# Reading a nanobody interface on a MerR family protein

The starting design is a nanobody that sits against a mostly helical surface of its target, a MerR HTH family regulatory protein from Bacillales. All structures and binding effects described here come from computation, not from measurement.

Target sequence: MKEWFSIIELAEKTNIPDTTVRRYISKFPNFFTHKGGSRSRRYEDTAVQVLVRIKNLFDEGYETDQVDSKLRNEFAVIIDDNNVVENDERVVTPTLATFEDMLEIKKALADQMEFNKLLLEKLNNQENYIKESLDKRDRQLMESLRTIQEEKKALVEVAASKDKPSFFQRLFGGSK

Starting nanobody: EVQLVESGGGLVQAGGSLRLSCVASGITISGSWMAWYRQPPGNERDWVATIGNKNPLYADSVKGRFTVSRDNAKNTLYLQMNSLEPEDTATYYCWDINRNIWGQGTLVTVSS

Structure prediction before any mutation:
Amino acid sequence: MKEWFSIIELAEKTNIPDTTVRRYISKFPNFFTHKGGSRSRRYEDTAVQVLVRIKNLFDEGYETDQVDSKLRNEFAVIIDDNNVVENDERVVTPTLATFEDMLEIKKALADQMEFNKLLLEKLNNQENYIKESLDKRDRQLMESLRTIQEEKKALVEVAASKDKPSFFQRLFGGSK
Amino acid sequence: EVQLVESGGGLVQAGGSLRLSCVASGITISGSWMAWYRQPPGNERDWVATIGNKNPLYADSVKGRFTVSRDNAKNTLYLQMNSLEPEDTATYYCWDINRNIWGQGTLVTVSS
């Protein structure tokens, strides 16, 4: 069961005055997941980490815009506002990343999946090409061997014809 | 010059235990808010535990099984992990929240 804290409880846990906690949440509402109505609002346990970061950034002398930018890098995630009902209360998850940021991430993932798909197709095609090339080479070798044997047969027949006595040798009596 | 170095990760069977260490150099962690996060393979980094100057906070998925602690004399943050499950498989990172400094991570693999 996820713990949810009131502003007073957050102040106690972080040792940040409750008025300061209210001010930080008001200035940076997009970093705080909460549930409940305006009088009964409670915040997710991870709000402690956000509050500590905000306090330290202000202590270092950063201005509100700079703190906001740094928080976006540190806690940038997710998606749509996802209003999930939990224990019969509406949970409001702030939109930390813009809708455009989420679309960009989804697009990059889809592009990677498409690339992997194309790579697999290319590997399959190379495998088939190699198999076909080997089969073709084997057939060409067999045809070449067949052609060489027929040329050898023809040469043997021509040689046998040249060894036959000429017409005049037969007329004069081949004896010998 | 300032860094956090995690160690103690490895392969362990389900139901087993591991203790991770995060040694800080160049800074003193005794006054800092520190956290452990983990990144399961192919997933986003998840919060595990946070320790400051009061009682630690834990994610629901590890409450009762994991204990975060700090040894100021050794400038080291610990995460005691008991009753490990295959779902605990991840790279574990320590984080100095005050200074926004992360360690390099240590891999924990829990086999069934």

Residues are numbered sequentially along each chain, without an antibody scheme. Trp33, in the binder's CDR1 loop, rests on target Lys13, Thr14, Val48 and Val52. Binder Tyr37 and Thr50 hydrogen-bond to target Gln49, while the framework's Trp47 lies against target Asp45 and Thr46. The CDR2 loop passes target Lys13, and CDR3 reaches toward target Arg53, Glu74 and Phe75.

Each step makes one replacement in the binder and compares it with the baseline, the best design so far.

## CDR2 beside target Lys13

Step 1. Binder Lys54 only grazes target Glu12 and Lys13. What is the binding outcome of aspartate in place of Lys54?

Prediction: A large improvement. Asp54 forms a salt bridge with target Lys13, and exchanging like charges for opposite ones probably explains the gain. It comes even though binder Leu57 leaves target Lys13 and Val48, and binder Lys63 loses its salt bridge to target Glu3. Asp54 joins the baseline.

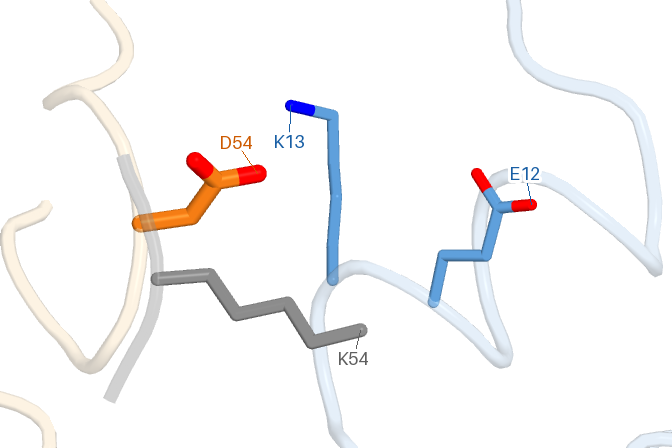
Aspartate (new, orange) in place of Lys54 (old, gray), with target Glu12 and Lys13 (blue). The close-ups each come from a single predicted structure, whose polar contacts are dashed; the text follows the consensus of the predictions, so the two can differ.

Step 2. Binder Asn55 has no consistent contact with the target. Does isoleucine in place of Asn55 compromise binding?

Prediction: Yes, severely, and the variant finds no reliable placement on the target. The contacts do not explain why. The baseline keeps Asn55.

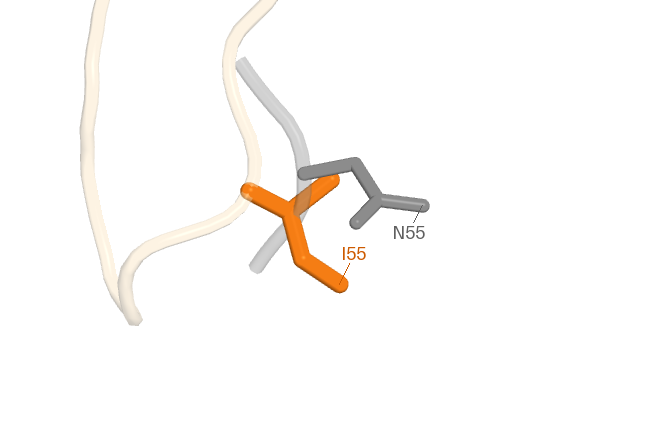
Isoleucine in place of Asn55, overlaid on the baseline pose, with no target residue near enough to draw.

Step 3. Binder Asn53 lightly brushes target Lys13 and Asn15. Should lysine in place of Asn53 be considered a gain-of-binding variant?

Prediction: No, it loses binding. Lys53 just reaches target Asn15, and the salt bridge between binder Asp54 and target Lys13 disappears. The added positive charge may repel that target lysine. Asn53 stays.

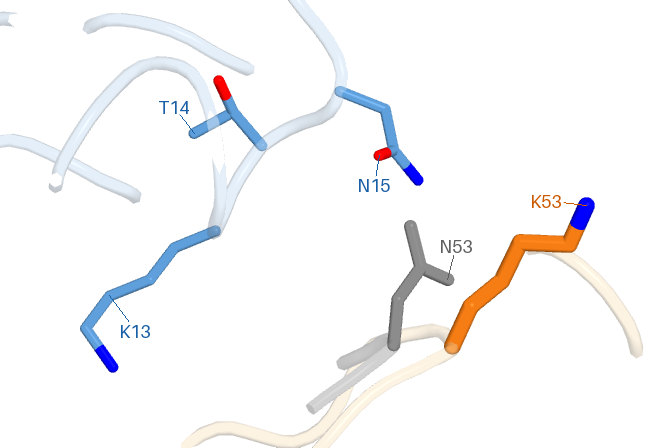
Lysine in place of Asn53, with target Lys13, Thr14 and Asn15.

## CDR3 along target Arg53

Step 4. Binder Asn100 lies against target Arg53 and Glu74 and hydrogen-bonds to the glutamate. Is binding up, down or flat with tyrosine in place of Asn100?

Prediction: Sharply down, with no trustworthy bound arrangement. The ring may be too large for a spot where a short amide fits between charged side chains. The baseline is unchanged.

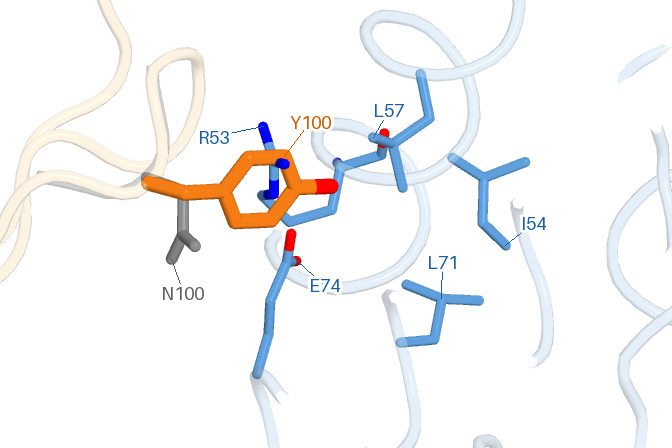
Tyrosine in place of Asn100, overlaid on the baseline pose, with target residues including Arg53, Leu71 and Glu74.

Step 5. Binder Ile97 nestles among target Gln49, Val52 and Arg53, and its backbone hydrogen-bonds to that arginine. Is binding lost with leucine in place of Ile97?

Prediction: Yes, it declines steeply, and the binder's position becomes uncertain. These side chains share size and hydrophobicity but branch at different carbons, so exact shape probably matters here. Ile97 is retained.

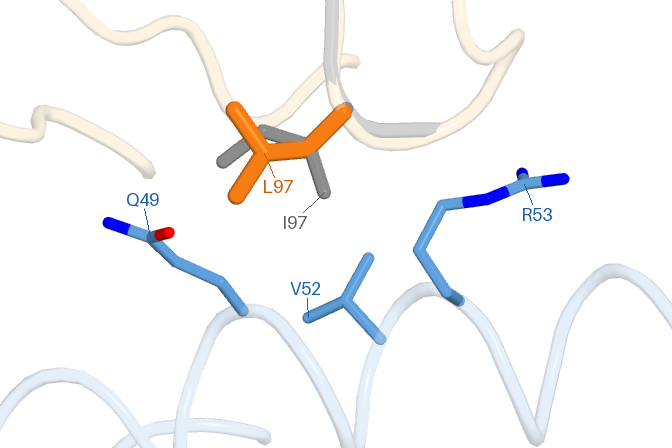
Leucine in place of Ile97, overlaid on the baseline pose, with target Gln49, Val52 and Arg53.

Step 6. Binder Asn100, beside target Arg53, offers its amide to target Glu74. What happens to binding with the similarly sized aspartate in place of Asn100?

Prediction: A large reduction, and no dependable complex emerges. Aspartate cannot donate the amide's hydrogen bond and brings negative charge toward the glutamate, which likely outweighs any attraction to the arginine. Asn100 remains.

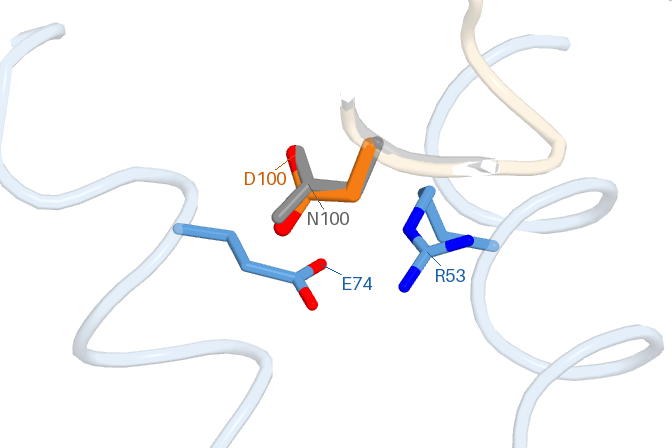
Aspartate in place of Asn100, overlaid on the baseline pose, with target Arg53 and Glu74.

## The polar side chains of CDR2 and CDR3

Step 7. Binder Asp54 holds a salt bridge with target Lys13. Does asparagine in place of Asp54 compromise binding?

Prediction: Yes, binding is weaker. Asn54 rests against target Lys13 and hydrogen-bonds to its backbone, but these neutral contacts apparently do not make up for the lost charge attraction. The baseline keeps Asp54.

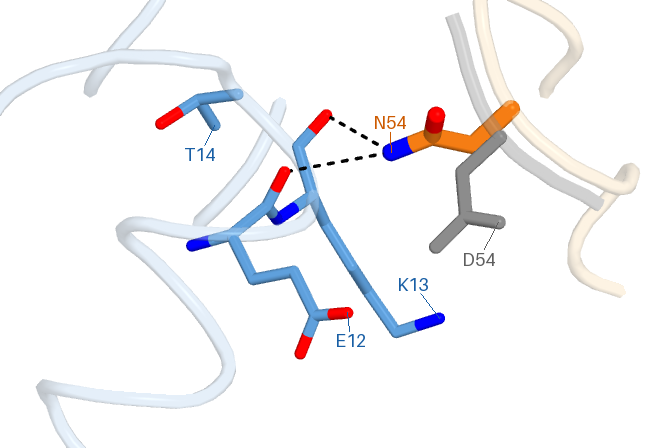
Asparagine in place of Asp54, with target Glu12, Lys13 and Thr14.

Step 8. Binder Asn100 still touches target Arg53 and hydrogen-bonds to target Glu74. Does isoleucine in place of Asn100 count as a gain in binding?

Prediction: No, it is a heavy loss, with no convincing fit, so Asn100 stays. Aromatic, acidic and aliphatic replacements all fare badly here, suggesting a need for a compact hydrogen-bond donor.

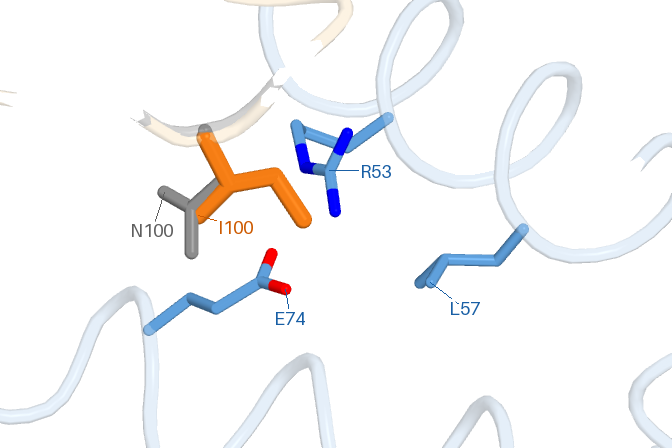
Isoleucine in place of Asn100, overlaid on the baseline pose, with target Arg53, Leu57 and Glu74.

Step 9. Binder Asn53 makes only glancing contact with target Lys13 and Asn15. Up, down or flat: where does binding go with alanine in place of Asn53?

Prediction: Essentially flat. Ala53 has no lasting target contact, so the amide seems to contribute little in this baseline. With nothing clearly gained, alanine is not carried forward.

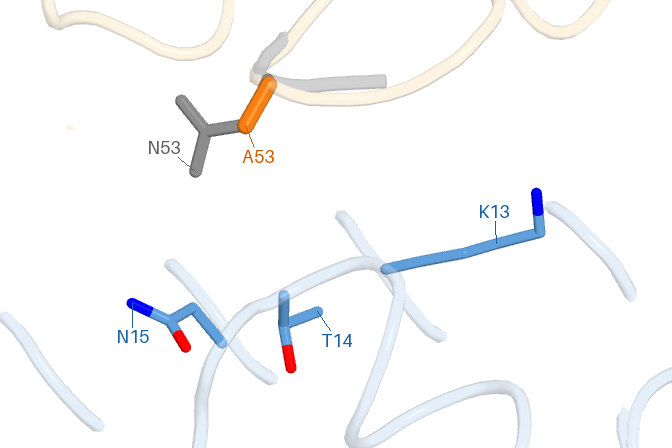
Alanine in place of Asn53, with target Lys13, Thr14 and Asn15.

## The target helix bearing Gln49 and Arg53

Step 10. Binder Ala35, in CDR1, sits just within reach of target Gln49. Is binding lost with leucine in place of Ala35?

Prediction: Yes, it falls greatly, and the binder cannot be placed with confidence. Leucine may crowd the space where target Gln49 meets binder Tyr37 and Thr50. Ala35 is kept.

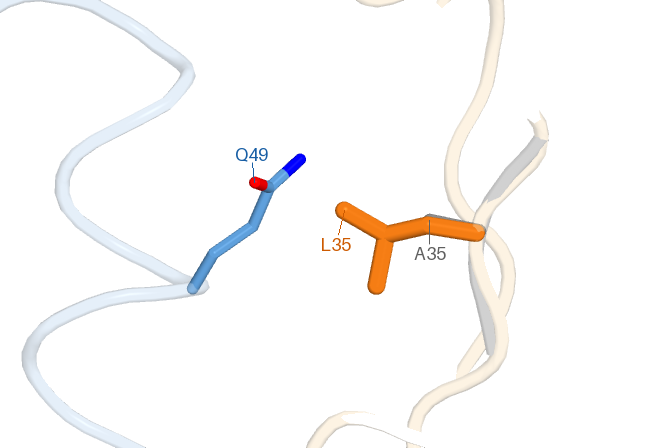
Leucine in place of Ala35, overlaid on the baseline pose, with target Gln49.

Step 11. Binder Arg99, in CDR3, hardly meets target Arg53. What is the effect on binding of tryptophan in place of Arg99?

Prediction: A large reduction, leaving the complex poorly defined. So faint a contact does not account for this, though a bulky ring might alter the loop's shape. Arg99 stays.

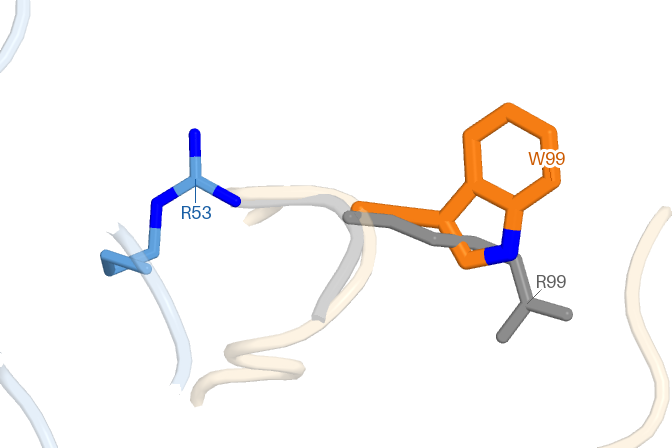
Tryptophan in place of Arg99, overlaid on the baseline pose, with target Arg53.

Step 12. Binder Ile97 fits against target Gln49, Val52 and Arg53, with its backbone bonded to the arginine. Does tyrosine in place of Ile97 compromise binding?

Prediction: Yes, badly, and no credible binding position is found. Together with the leucine result, this suggests a snug site that suits isoleucine's particular shape. The baseline stands.

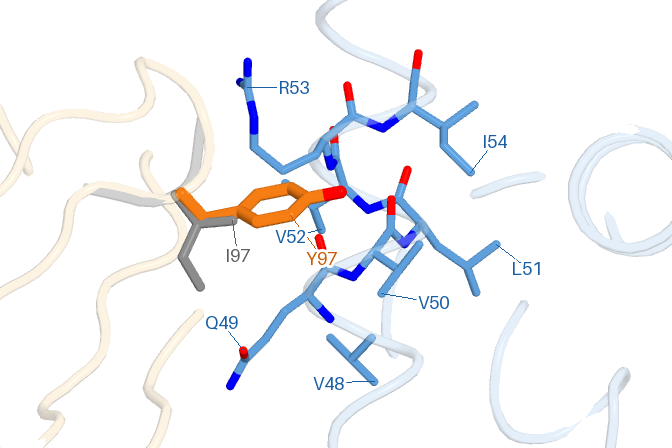
Tyrosine in place of Ile97, overlaid on the baseline pose, with target Val48 through Ile54.

Step 13. Binder Asn98 leans on target Asn56 and uses its backbone to hydrogen-bond to target Arg53. Should serine in place of Asn98 be counted as a gain in binding?

Prediction: No, it loses a great deal, and its placement is unreliable. Serine has the same backbone atoms, so the cause may be a lost side-chain contact or a shift in the loop. Asn98 is retained.

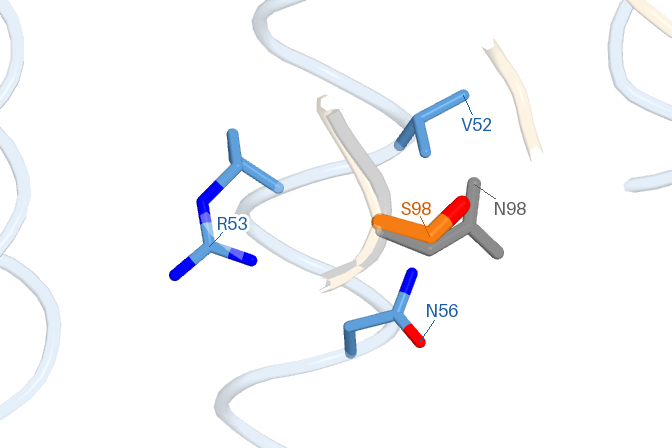
Serine in place of Asn98, overlaid on the baseline pose, with target Val52, Arg53 and Asn56.

Step 14. Binder Thr50, in CDR2, hydrogen-bonds to target Gln49. Is binding up, down or flat with tyrosine in place of Thr50?

Prediction: Far down, without a well-defined complex. Both residues carry a hydroxyl, but tyrosine holds it at the end of a rigid ring that probably overshoots the glutamine and crowds its neighbors. Thr50 remains.

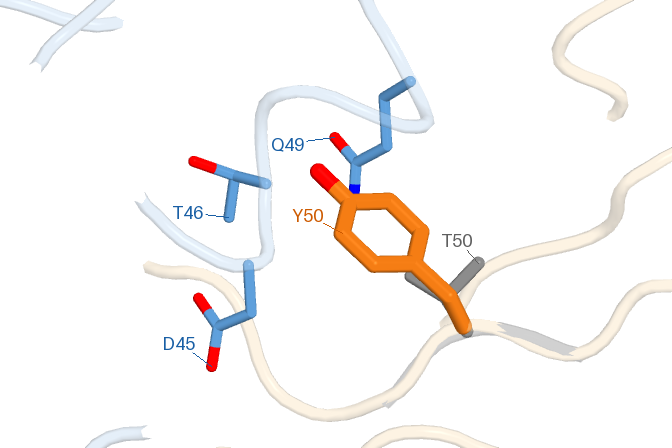
Tyrosine in place of Thr50, overlaid on the baseline pose, with target Asp45, Thr46 and Gln49.

## Around CDR1 and CDR2

Step 15. Binder Asn53 skims target Lys13 and Asn15. Is binding lost with arginine in place of Asn53?

Prediction: Yes, it declines sharply, and the bound orientation is uncertain. Since alanine is tolerated while lysine and arginine are not, the likely problem is a long, positive side chain near target Lys13. Asn53 stays.

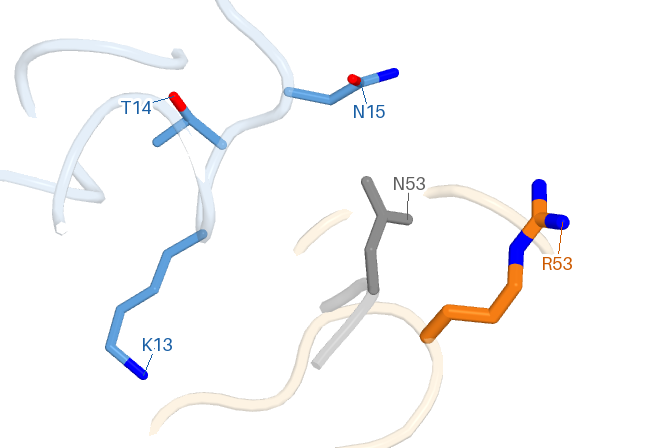
Arginine in place of Asn53, overlaid on the baseline pose, with target Lys13, Thr14 and Asn15.

Step 16. Binder Ala35 has only marginal contact with target Gln49. What is the binding outcome of asparagine in place of Ala35?

Prediction: A large reduction, with no dependable fit. Polar asparagine and nonpolar leucine both do poorly, which points to limited room. The baseline keeps Ala35.

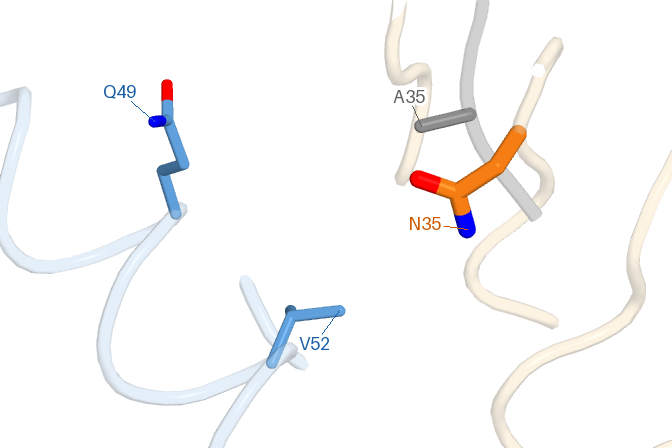
Asparagine in place of Ala35, with target Gln49 and Val52.

Step 17. Binder Pro56 makes no persistent contact with the target. Does leucine in place of Pro56 compromise binding?

Prediction: No, it strengthens it. Leu56 has no regular target contact either, but its neighbors change theirs. Binder Asn53 now hydrogen-bonds to the backbone of target Lys13, and binder Asn55 rests on that lysine and hydrogen-bonds to it, while binder Asp54 gives up its salt bridge. Removing proline's backbone constraint may let the loop settle differently. Leu56 joins the baseline.

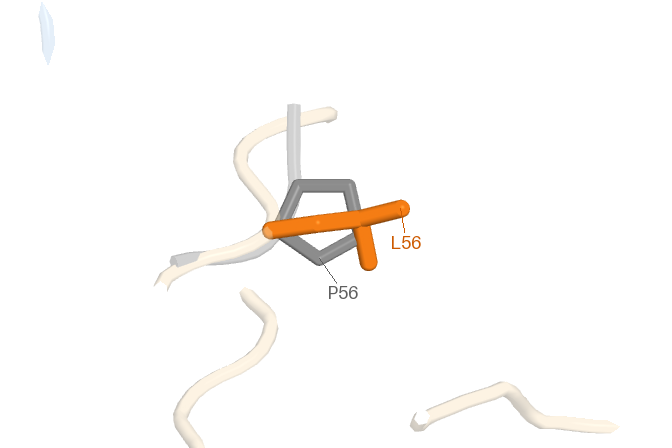
Leucine in place of Pro56, with no target residue near enough to draw.

Step 18. In this baseline, binder Asp54 has no stable partner on the target. Should lysine in place of Asp54 be considered a gain-of-binding variant?

Prediction: No, it loses binding heavily and has no reliable placement. No lost contact explains this, but as in step 1, positive charge on the loop facing target Lys13 appears unfavorable. Asp54 stays.

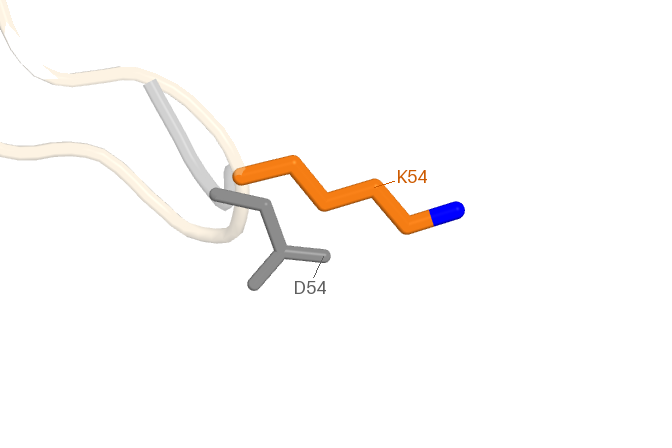
Lysine in place of Asp54, overlaid on the baseline pose, with no target residue near enough to draw.

## The whole interface

The best design carries aspartate in place of Lys54 and leucine in place of Pro56. It is predicted to bind far better than the starting design, with moderate confidence in the modelled interface.

Final nanobody: EVQLVESGGGLVQAGGSLRLSCVASGITISGSWMAWYRQPPGNERDWVATIGNDNLLYADSVKGRFTVSRDNAKNTLYLQMNSLEPEDTATYYCWDINRNIWGQGTLVTVSS

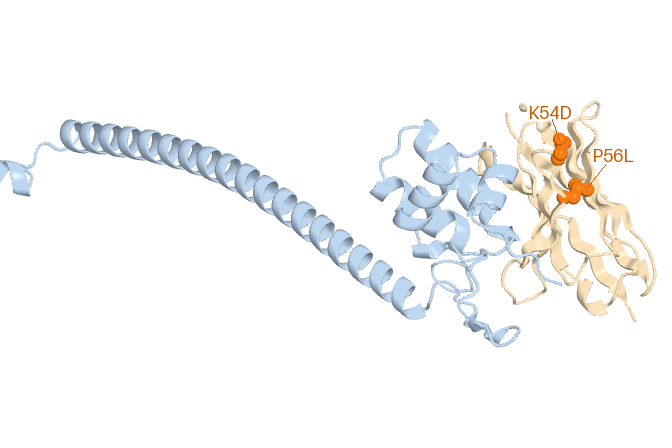
The final complex, with the target pale blue, the binder pale orange, and binder Asp54 and Leu56 as orange spheres.

The predictions favor a close fit to the target helix bearing Gln49, Val52 and Arg53. The binder's Trp33, Tyr37, Trp47 and Trp95 supply aromatic contacts on and around it, although no step tests them. Among tested binder positions, the preference is for small Ala35, the short hydroxyl of Thr50 toward target Gln49, and the exact branching of Ile97. CDR3 also does best with Asn98, Arg99 and the compact donor Asn100 facing target Glu74.

Near target Lys13, the predictions favor an acidic residue at binder position 54 and leucine over proline at 56, with binder Asn53 and Asn55 providing hydrogen bonds. They argue against positive charge at binder positions 53 or 54, isoleucine at 55, added bulk at 35 or 50, and even conservative-looking replacements at 97, 98 and 100.